Scientist: The target is a PIN domain-containing protein from Methanobacteriaceae: MIFIDSSFLISLLTENEKRNQHSVELSKNITEHRVINNLVLSETLNGIRRYNKRVDLNTIYELITQIFDIDYLGQEDYSEAVNRYNYYNGAINYSDCLILKNMEDRNINKILSYDTDFDKVKGIRRVY

The starting nanobody, numbered sequentially, is: EVQLVESGGGLVQAGGSLRLSCVASGISSLSLVMAWYRQPPGNERDWVATITVFIIRYADSVKGRFTVSRDNAKNTLYLQMNSLEPEDTATYYCWDVLRGIWGQGTLVTVSS

The two are predicted to dock like this:
């Protein structure tokens, strides 16, 4: 399994984003089961809309639900992620701490991301 | 300016085959997400097929008969239509989903 964050998905799904070509080429090598969470979904849709006001977000949403397994995080995930946020002392933002908790629960150690903050995390392999 | 132009439509007898083409101009490549829609006479546009890097999807009414493909070197999207039925009569449109751009359409008429 591989976890995918919004930095990669926004680039992949936004034709005029500077990393679009790189993200398309990288996606051709991803054959594993692909996981995101509800925060990644929200950030991705917001990001795509910011780049392209004319995109059909209903169609994009439907495609995302077919391509990715989506974890919907609950109250306990948010509570536990605060401990990770304190541990990293602001070096990793809170939503990324939620991703780290999500990945641990799934036993996922690979993340497809352009966010170099994940390089600060021991045991996580960032794919880019 | 980006433009999509469909071609390959025409009159065909039931059971026949057609291949539609959609050629893009004004861009270096088709978007990652391309689709075919069709508009039967007097009706709204209906989804036919979507092609992405991860998945290809078909409407139930065309599954097994239609095949979508793309040639990125030619900036062309294809729709191979086999075992055509009179109910497939429609104007066929290609759709660049990520750019939000429709083609002008090509008419397919399937006679019984």
């Amino acid at each position: 399994m591989i976890f995918i964050d919004s930095s990669f998905l926004i680039s992949l799904l936004t034709e005029n984003e500077k990393r679009n070509q790189h993200s398309v080429e990288l996606s051709k090598n991803i054959t594993e089961h692909r996981v995101i969470n509800n925060l990644v979904l929200s950030e991705t849709l917001n990001g795509i809309r910011r780049y392209n006001k004319r995109v059909d977000l209903n169609t994009i949403y439907e495609l995302i639900t077919q391509i990715f397994d989506i974890d919907y995080l609950g109250q306990e995930d948010y509570s536990e992620a605060v401990n990770r946020y304190n541990y990293y002392n602001g070096a990793i933002n809170y939503s990324d701490c939620l991703i780290l908790k999500n990945m641990e629960d799934r036993n996922i150690n690979k993340i497809l991301s352009y966010d170099t903050d994940f390089d600060k995390v021991k045991g996580i392999r960032r794919v880019y | 300016e980006v433009q999509l132009v469909e071609s390959g439509g025409g009159l065909v007898q039931a059971g026949g085959s057609l291949r539609l083409s959609c050629v893009a101009s004004g861009i270096s490549s088709l978007s990652l997400v391309m689709a075919w829609y069709r508009q039967p006479p007097g009706n709204e546009r209906d989804w036919v097929a979507t092609i992405t890097v991860f998945i290809i999807r078909y409407a139930d009414s065309v599954k097994g008969r239609f095949t979508v493909s793309r040639d990125n070197a030619k900036n062309t999207l294809y729709l191979q239509m086999n075992s055509l039925e009179p109910e497939d009569t429609a104007t066929y449109y290609c759709w660049d989903v990520l750019r939000g751009i429709w083609g002008q359409g090509t008419l397919v008429t399937v006679s019984s």

Colleague: Every structure and binding outcome here comes from computation rather than measurement.

Scientist: The first step is R99→Y in the binder's CDR3. R99 lies against target E15 and forms a salt bridge with it. Is affinity likely to rise or fall?

Colleague: Likely to fall, so the starting design remains our reference, the best so far. The variant cannot be placed reliably, but a neutral tyrosine presumably gives up the charge pairing without compensation.

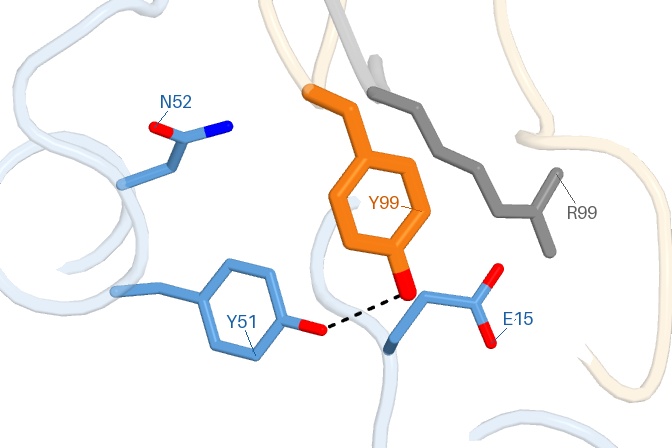
R99→Y near target E15, Y51 and N52, with the old side chain gray, the new one orange and target residues blue. Each close-up shows one of several predicted models, with close polar atoms joined by dashes; the description keeps to bonds found in a majority of the models.

Scientist: Next come S31→N in CDR1 and F54→L in CDR2. S31 touches target E15, and F54 touches target L12, S27, R34 and I67. What is the expected outcome?

Colleague: Binding is likely impaired relative to the reference. The new contacts are uncertain, and this step cannot separate the substitutions.

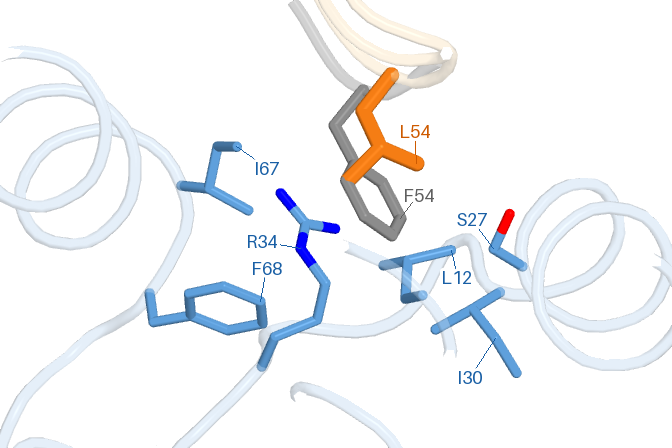
F54→L, laid onto the reference pose, with target L12, S27, I30, R34, I67 and F68.

Scientist: Does combining S31→G, L32→Y, F54→M and R99→K disrupt association? L32, in CDR1, touches target L12 and V24, and its backbone hydrogen-bonds to E15.

Colleague: Yes, predicted association is disrupted. No dependable arrangement emerges, and with all three loops altered, the cause stays open.

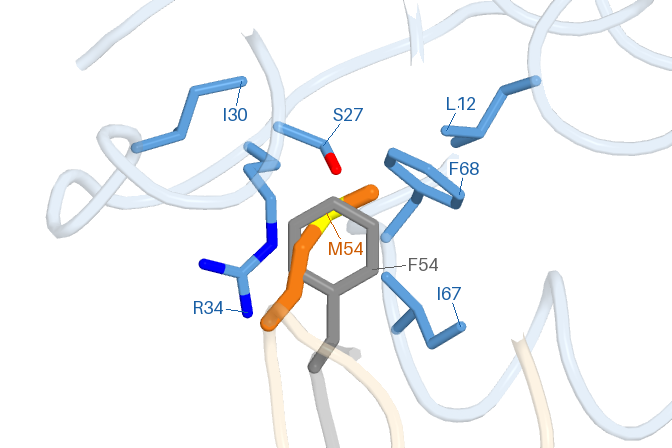
F54→M beside target L12, S27, I30, R34, I67 and F68.

Scientist: Is F54→Y alone, adding a hydroxyl to the ring beside target L12 and I67, an upgrade or a downgrade?

Colleague: A predicted downgrade. Its contacts are unresolved, but this largely nonpolar patch may accommodate a hydroxyl poorly.

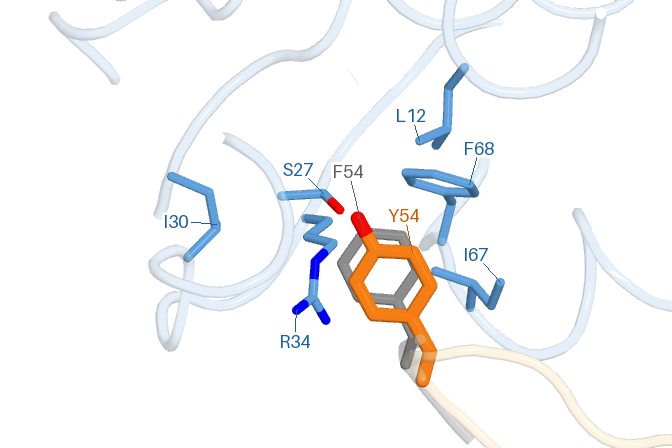
F54→Y among target L12, S27, I30, R34, I67 and F68.

Scientist: With F54→P at that same patch, does binding drop?

Colleague: Yes, it is expected to drop, and the binder's placement becomes uncertain. Proline has little reach and restricts the backbone, and either could matter.

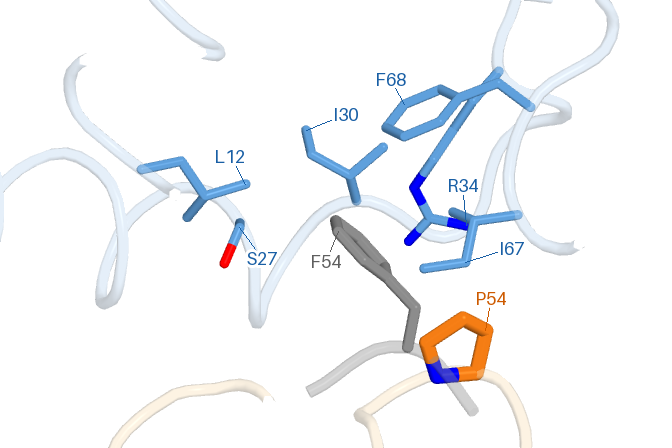
F54→P with target residues including L12, R34 and I67.

Scientist: Binder R57, in CDR2, rests against target Q66 and hydrogen-bonds to it. Would R57→H gain or lose affinity?

Colleague: It would likely lose affinity. There are no trustworthy new contacts, though a short, rigid ring may fit against Q66 less well than a flexible chain.

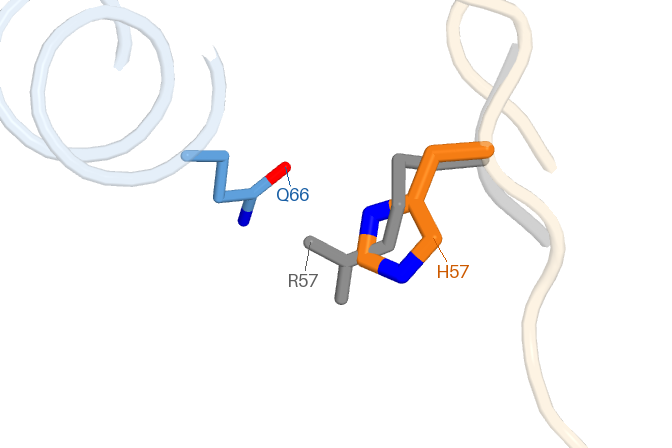
R57→H beside target Q66.

Scientist: What is expected of F54→A, which removes the ring touching target L12, S27, R34 and I67?

Colleague: Likely weaker binding than the reference. The complex is poorly defined, but a methyl group probably leaves much of that patch uncovered.

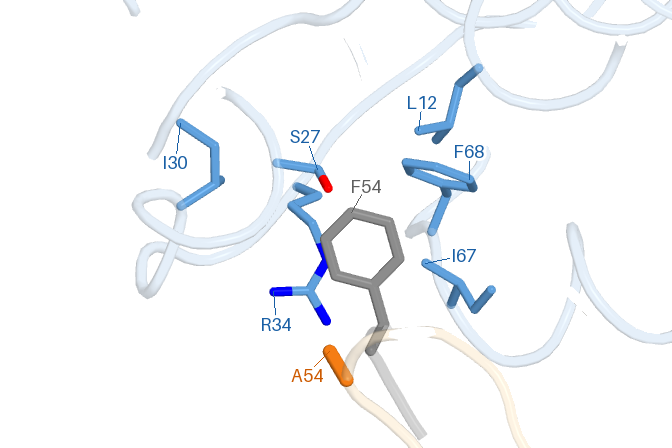
F54→A, overlaid on the reference pose, near target L12, S27, R34 and I67.

Scientist: Does F54→L by itself, facing those same residues, disrupt association?

Colleague: Yes, modelled association suffers even without S31→N. No firm placement results. Being hydrophobic seems insufficient here, so the ring's size and flat shape may count.

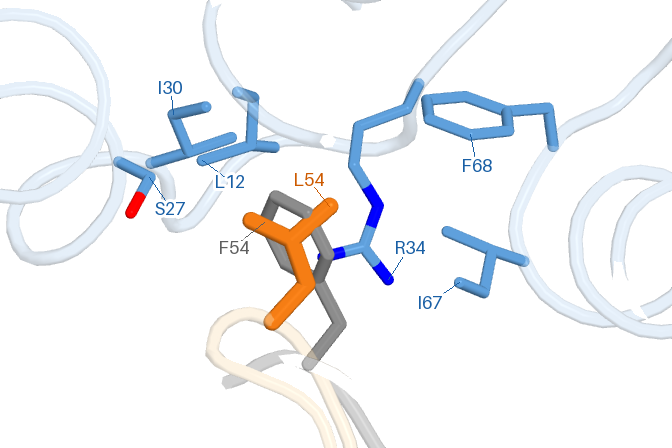
F54→L near target L12, S27, I30, R34, I67 and F68.

Scientist: F54→K puts a charge where the ring meets target R34 and I67. Upgrade or downgrade?

Colleague: A computed downgrade, with the geometry in doubt. Lysine loses the aromatic surface, and its positive charge may sit badly near R34.

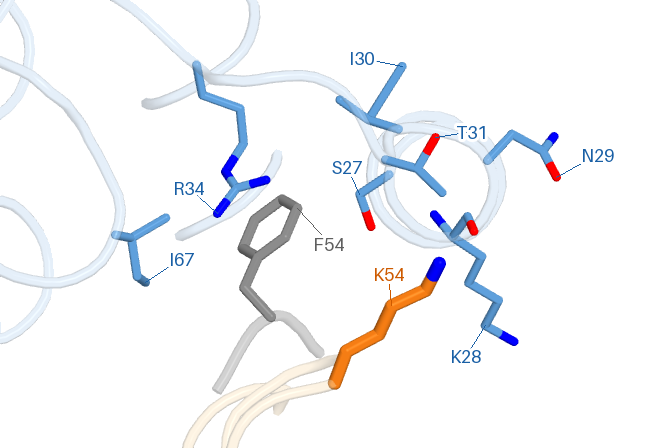
F54→K, laid onto the reference pose, with target S27, K28, N29, I30, T31, R34 and I67.

Scientist: Take I55→S with R57→Q in CDR2. Both original residues touch target Q66, and I55 also reaches I67. Does binding drop?

Colleague: Yes, predicted binding drops. The new side chains cannot be located with confidence. Losing isoleucine's nonpolar surface could contribute, but neither substitution is isolated.

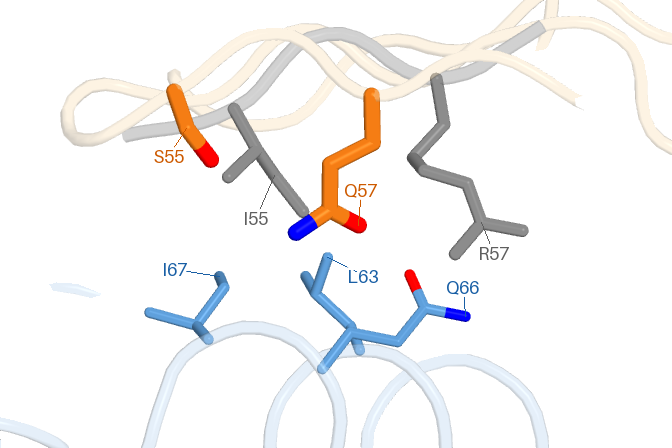
I55→S and R57→Q beside target L63, Q66 and I67.

Scientist: Binder T52, in CDR2, only grazes target L63 and I67. Is T52→S likely to gain or lose affinity?

Colleague: Likely to gain, by a large margin, and this variant becomes the reference. S52 still only grazes those residues, but contacts shift elsewhere. Binder I55 now meets target L63, and binder W95 lies against target D56 and hydrogen-bonds to it. The binder loses S31's packing against E15, L32's backbone bond to E15 and V33's contact with L63. Removing a methyl group may let the binder settle differently, since serine's own contacts don't explain the gain.

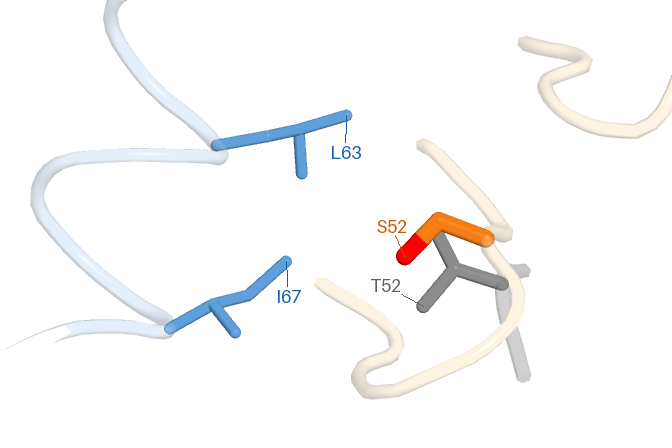
T52→S beside target L63 and I67.

Scientist: With S52 carried forward, what is expected of L98→Y plus R99→P in CDR3? L98 touches target L13 and I60 and hydrogen-bonds through its backbone to N52, while R99 pairs with target E15.

Colleague: Binding is likely much impaired relative to the reference, with no reliable model of the complex. A bulky ring next to a proline might distort the loop.

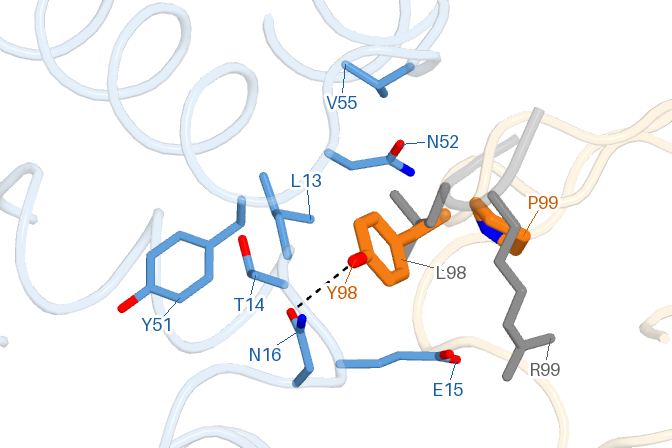
L98→Y and R99→P near target L13, E15, Y51, N52 and V55.

Scientist: In this reference, F54 touches target S27, R34 and I67. Does F54→L disrupt association here?

Colleague: Yes, severely, according to the prediction. Leucine's contacts again remain unknown, and S52 apparently does not relieve the need for the ring.

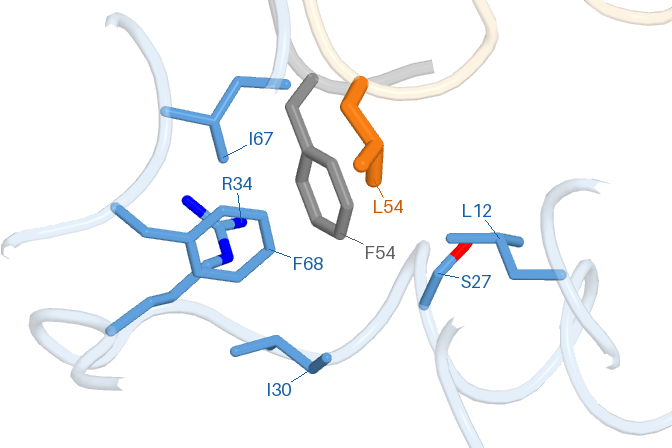
F54→L with target L12, S27, I30, R34, I67 and F68.

Scientist: Now consider L32→N, S52→R, V97→S and L98→N. L32 touches target L12 and V24, S52 skims L63 and I67, and L98 meets L13 and I60. V97, in CDR3, contacts target D56, T59 and I60, with a backbone-to-backbone hydrogen bond to D56. Upgrade or downgrade?

Colleague: A large predicted downgrade, without a clear binding mode. Polar replacements probably cover the target's nonpolar residues poorly, and arginine may crowd position 52, but their effects cannot be separated.

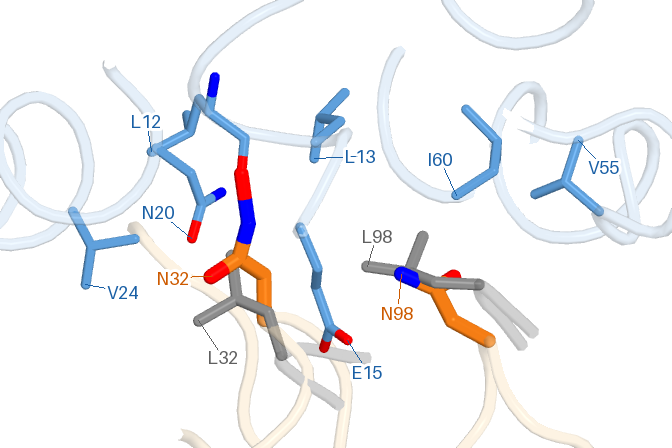
L98→N and L32→N near target L12, L13, E15, V24 and I60.

Scientist: L32→V and V97→L keep both sites nonpolar, one facing target L12 and V24, the other D56, T59 and I60. Does binding drop?

Colleague: Yes, computed binding drops sharply. V32 retains target V24 but loses L12. L97 retains T59 and I60 but loses its packing and backbone bond with D56. Binder W95 also loses its hydrogen bond to D56, and binder T50 and I55 leave target L63 as V33 regains it. Valine may be too short at 32, or leucine too long at 97, or both.

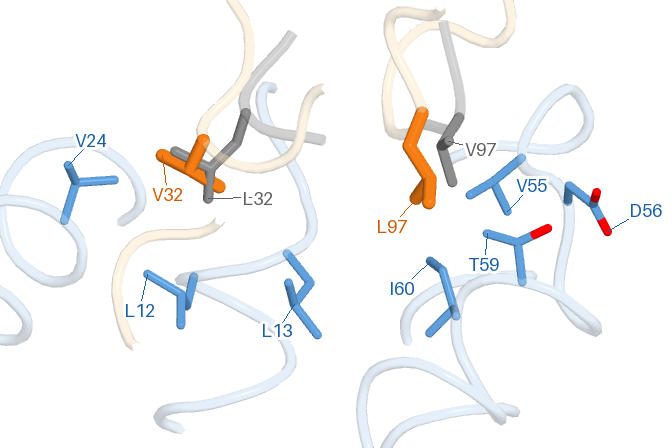
V97→L and L32→V with target L12, L13, V24, V55, D56, T59 and I60.

Scientist: Binder S31 only brushes target E15 in the reference. Would S31→N alone gain or lose affinity?

Colleague: It would likely lose a great deal. The variant has no convincing placement, and such a faint original contact does not explain so large an effect.

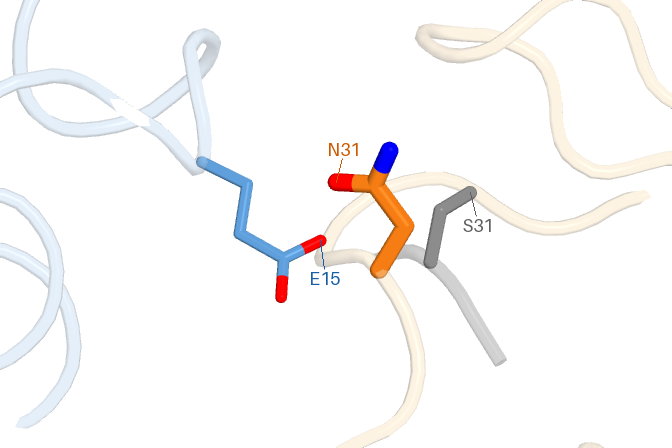
S31→N beside target E15.

Scientist: What is expected of L98→I with R99→H? L98 contacts target L13 and I60 and has the backbone bond to N52, and R99 makes the salt bridge to E15.

Colleague: Binding is likely improved, and both substitutions enter the reference. I98 rests against target N52, while H99 lightly touches E15, N52 and R54. Binder S31 gains a hydrogen bond to E15 and V33 meets target I60 and L63, though binder G100 loses a backbone bond to target R54. The gains in CDR1 may offset the missing salt bridge, but neither substitution can take the credit alone.

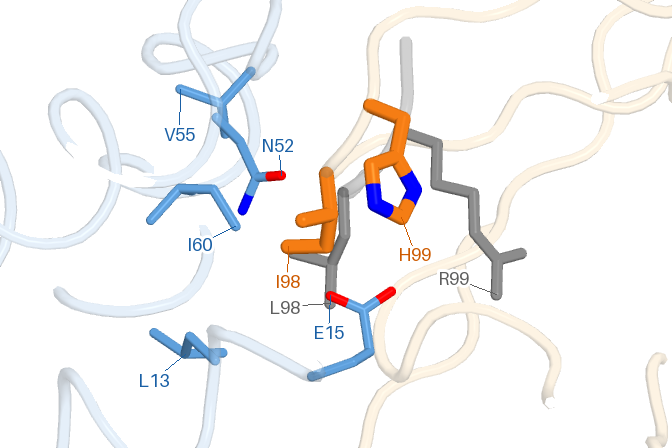
L98→I and R99→H near target L13, E15, N52, V55 and I60.

Scientist: Do L30→I, L32→I, R57→L and I101→A together disrupt association? L30 in CDR1 and I101 in CDR3 make no lasting target contact. L32 touches target L12 and V24, and R57 touches and hydrogen-bonds to Q66.

Colleague: No, predicted association is promoted, and all four are kept. I32 still meets L12 and V24, L57 lies against Q66 without the hydrogen bond, and binder I30 and A101 still lack steady contacts. Binder V53 gains target S27, while V33 loses I60. I98 gains contact with E15 and trades packing against N52 for a backbone bond to it. The hydrogen bond to Q66 appears dispensable in this combination, though the source of the gain is unclear.

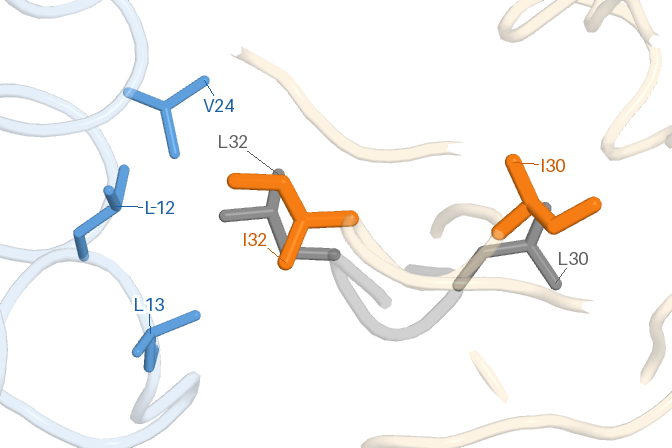
L32→I and L30→I with target L12, L13 and V24.

Scientist: Which design is best overall?

Colleague: That one, carrying L30→I, L32→I, T52→S, R57→L, L98→I, R99→H and I101→A. Its interface is modelled with confidence, and its predicted binding is far better than the starting design's: EVQLVESGGGLVQAGGSLRLSCVASGISSISIVMAWYRQPPGNERDWVATISVFIILYADSVKGRFTVSRDNAKNTLYLQMNSLEPEDTATYYCWDVIHGAWGQGTLVTVSS

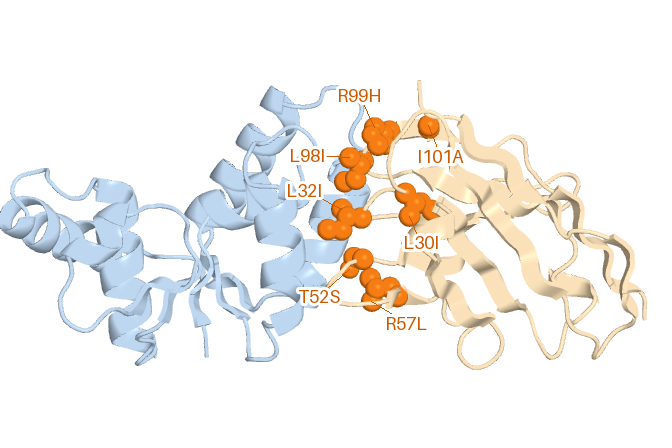
The final complex, with the target pale blue, the binder pale orange and side chains that differ from the start as orange spheres.

Scientist: What does this target want from a binder?

Colleague: The predictions favor closely fitted nonpolar side chains against its helices, with hydrogen bonds to its loops. In CDR2, they favor phenylalanine at 54, against target S27, I30, R34 and I67, over every replacement tried. A small serine at 52 is the clearest single gain. It joins binder V33, T50 and I55 around target L63, while I55 and L57 cover Q66.

In CDR1, they favor serine at 31, bonded to target E15, and leucine or isoleucine at 32, spanning L12 and V24. In CDR3, W95 and the backbone of V97 hydrogen-bond to target D56, with the valine covering T59 and I60. I98 bonds through its backbone to target N52, and H99 ends up hydrogen-bonded to E15, with a backbone bond to R54.

The predictions argue against asparagine at 31, histidine at 57 and tyrosine at 99. On the weaker evidence of combined substitutions, they also disfavor polar replacements at 32, 55, 97 and 98, proline at 99, and shortening 32 while lengthening 97.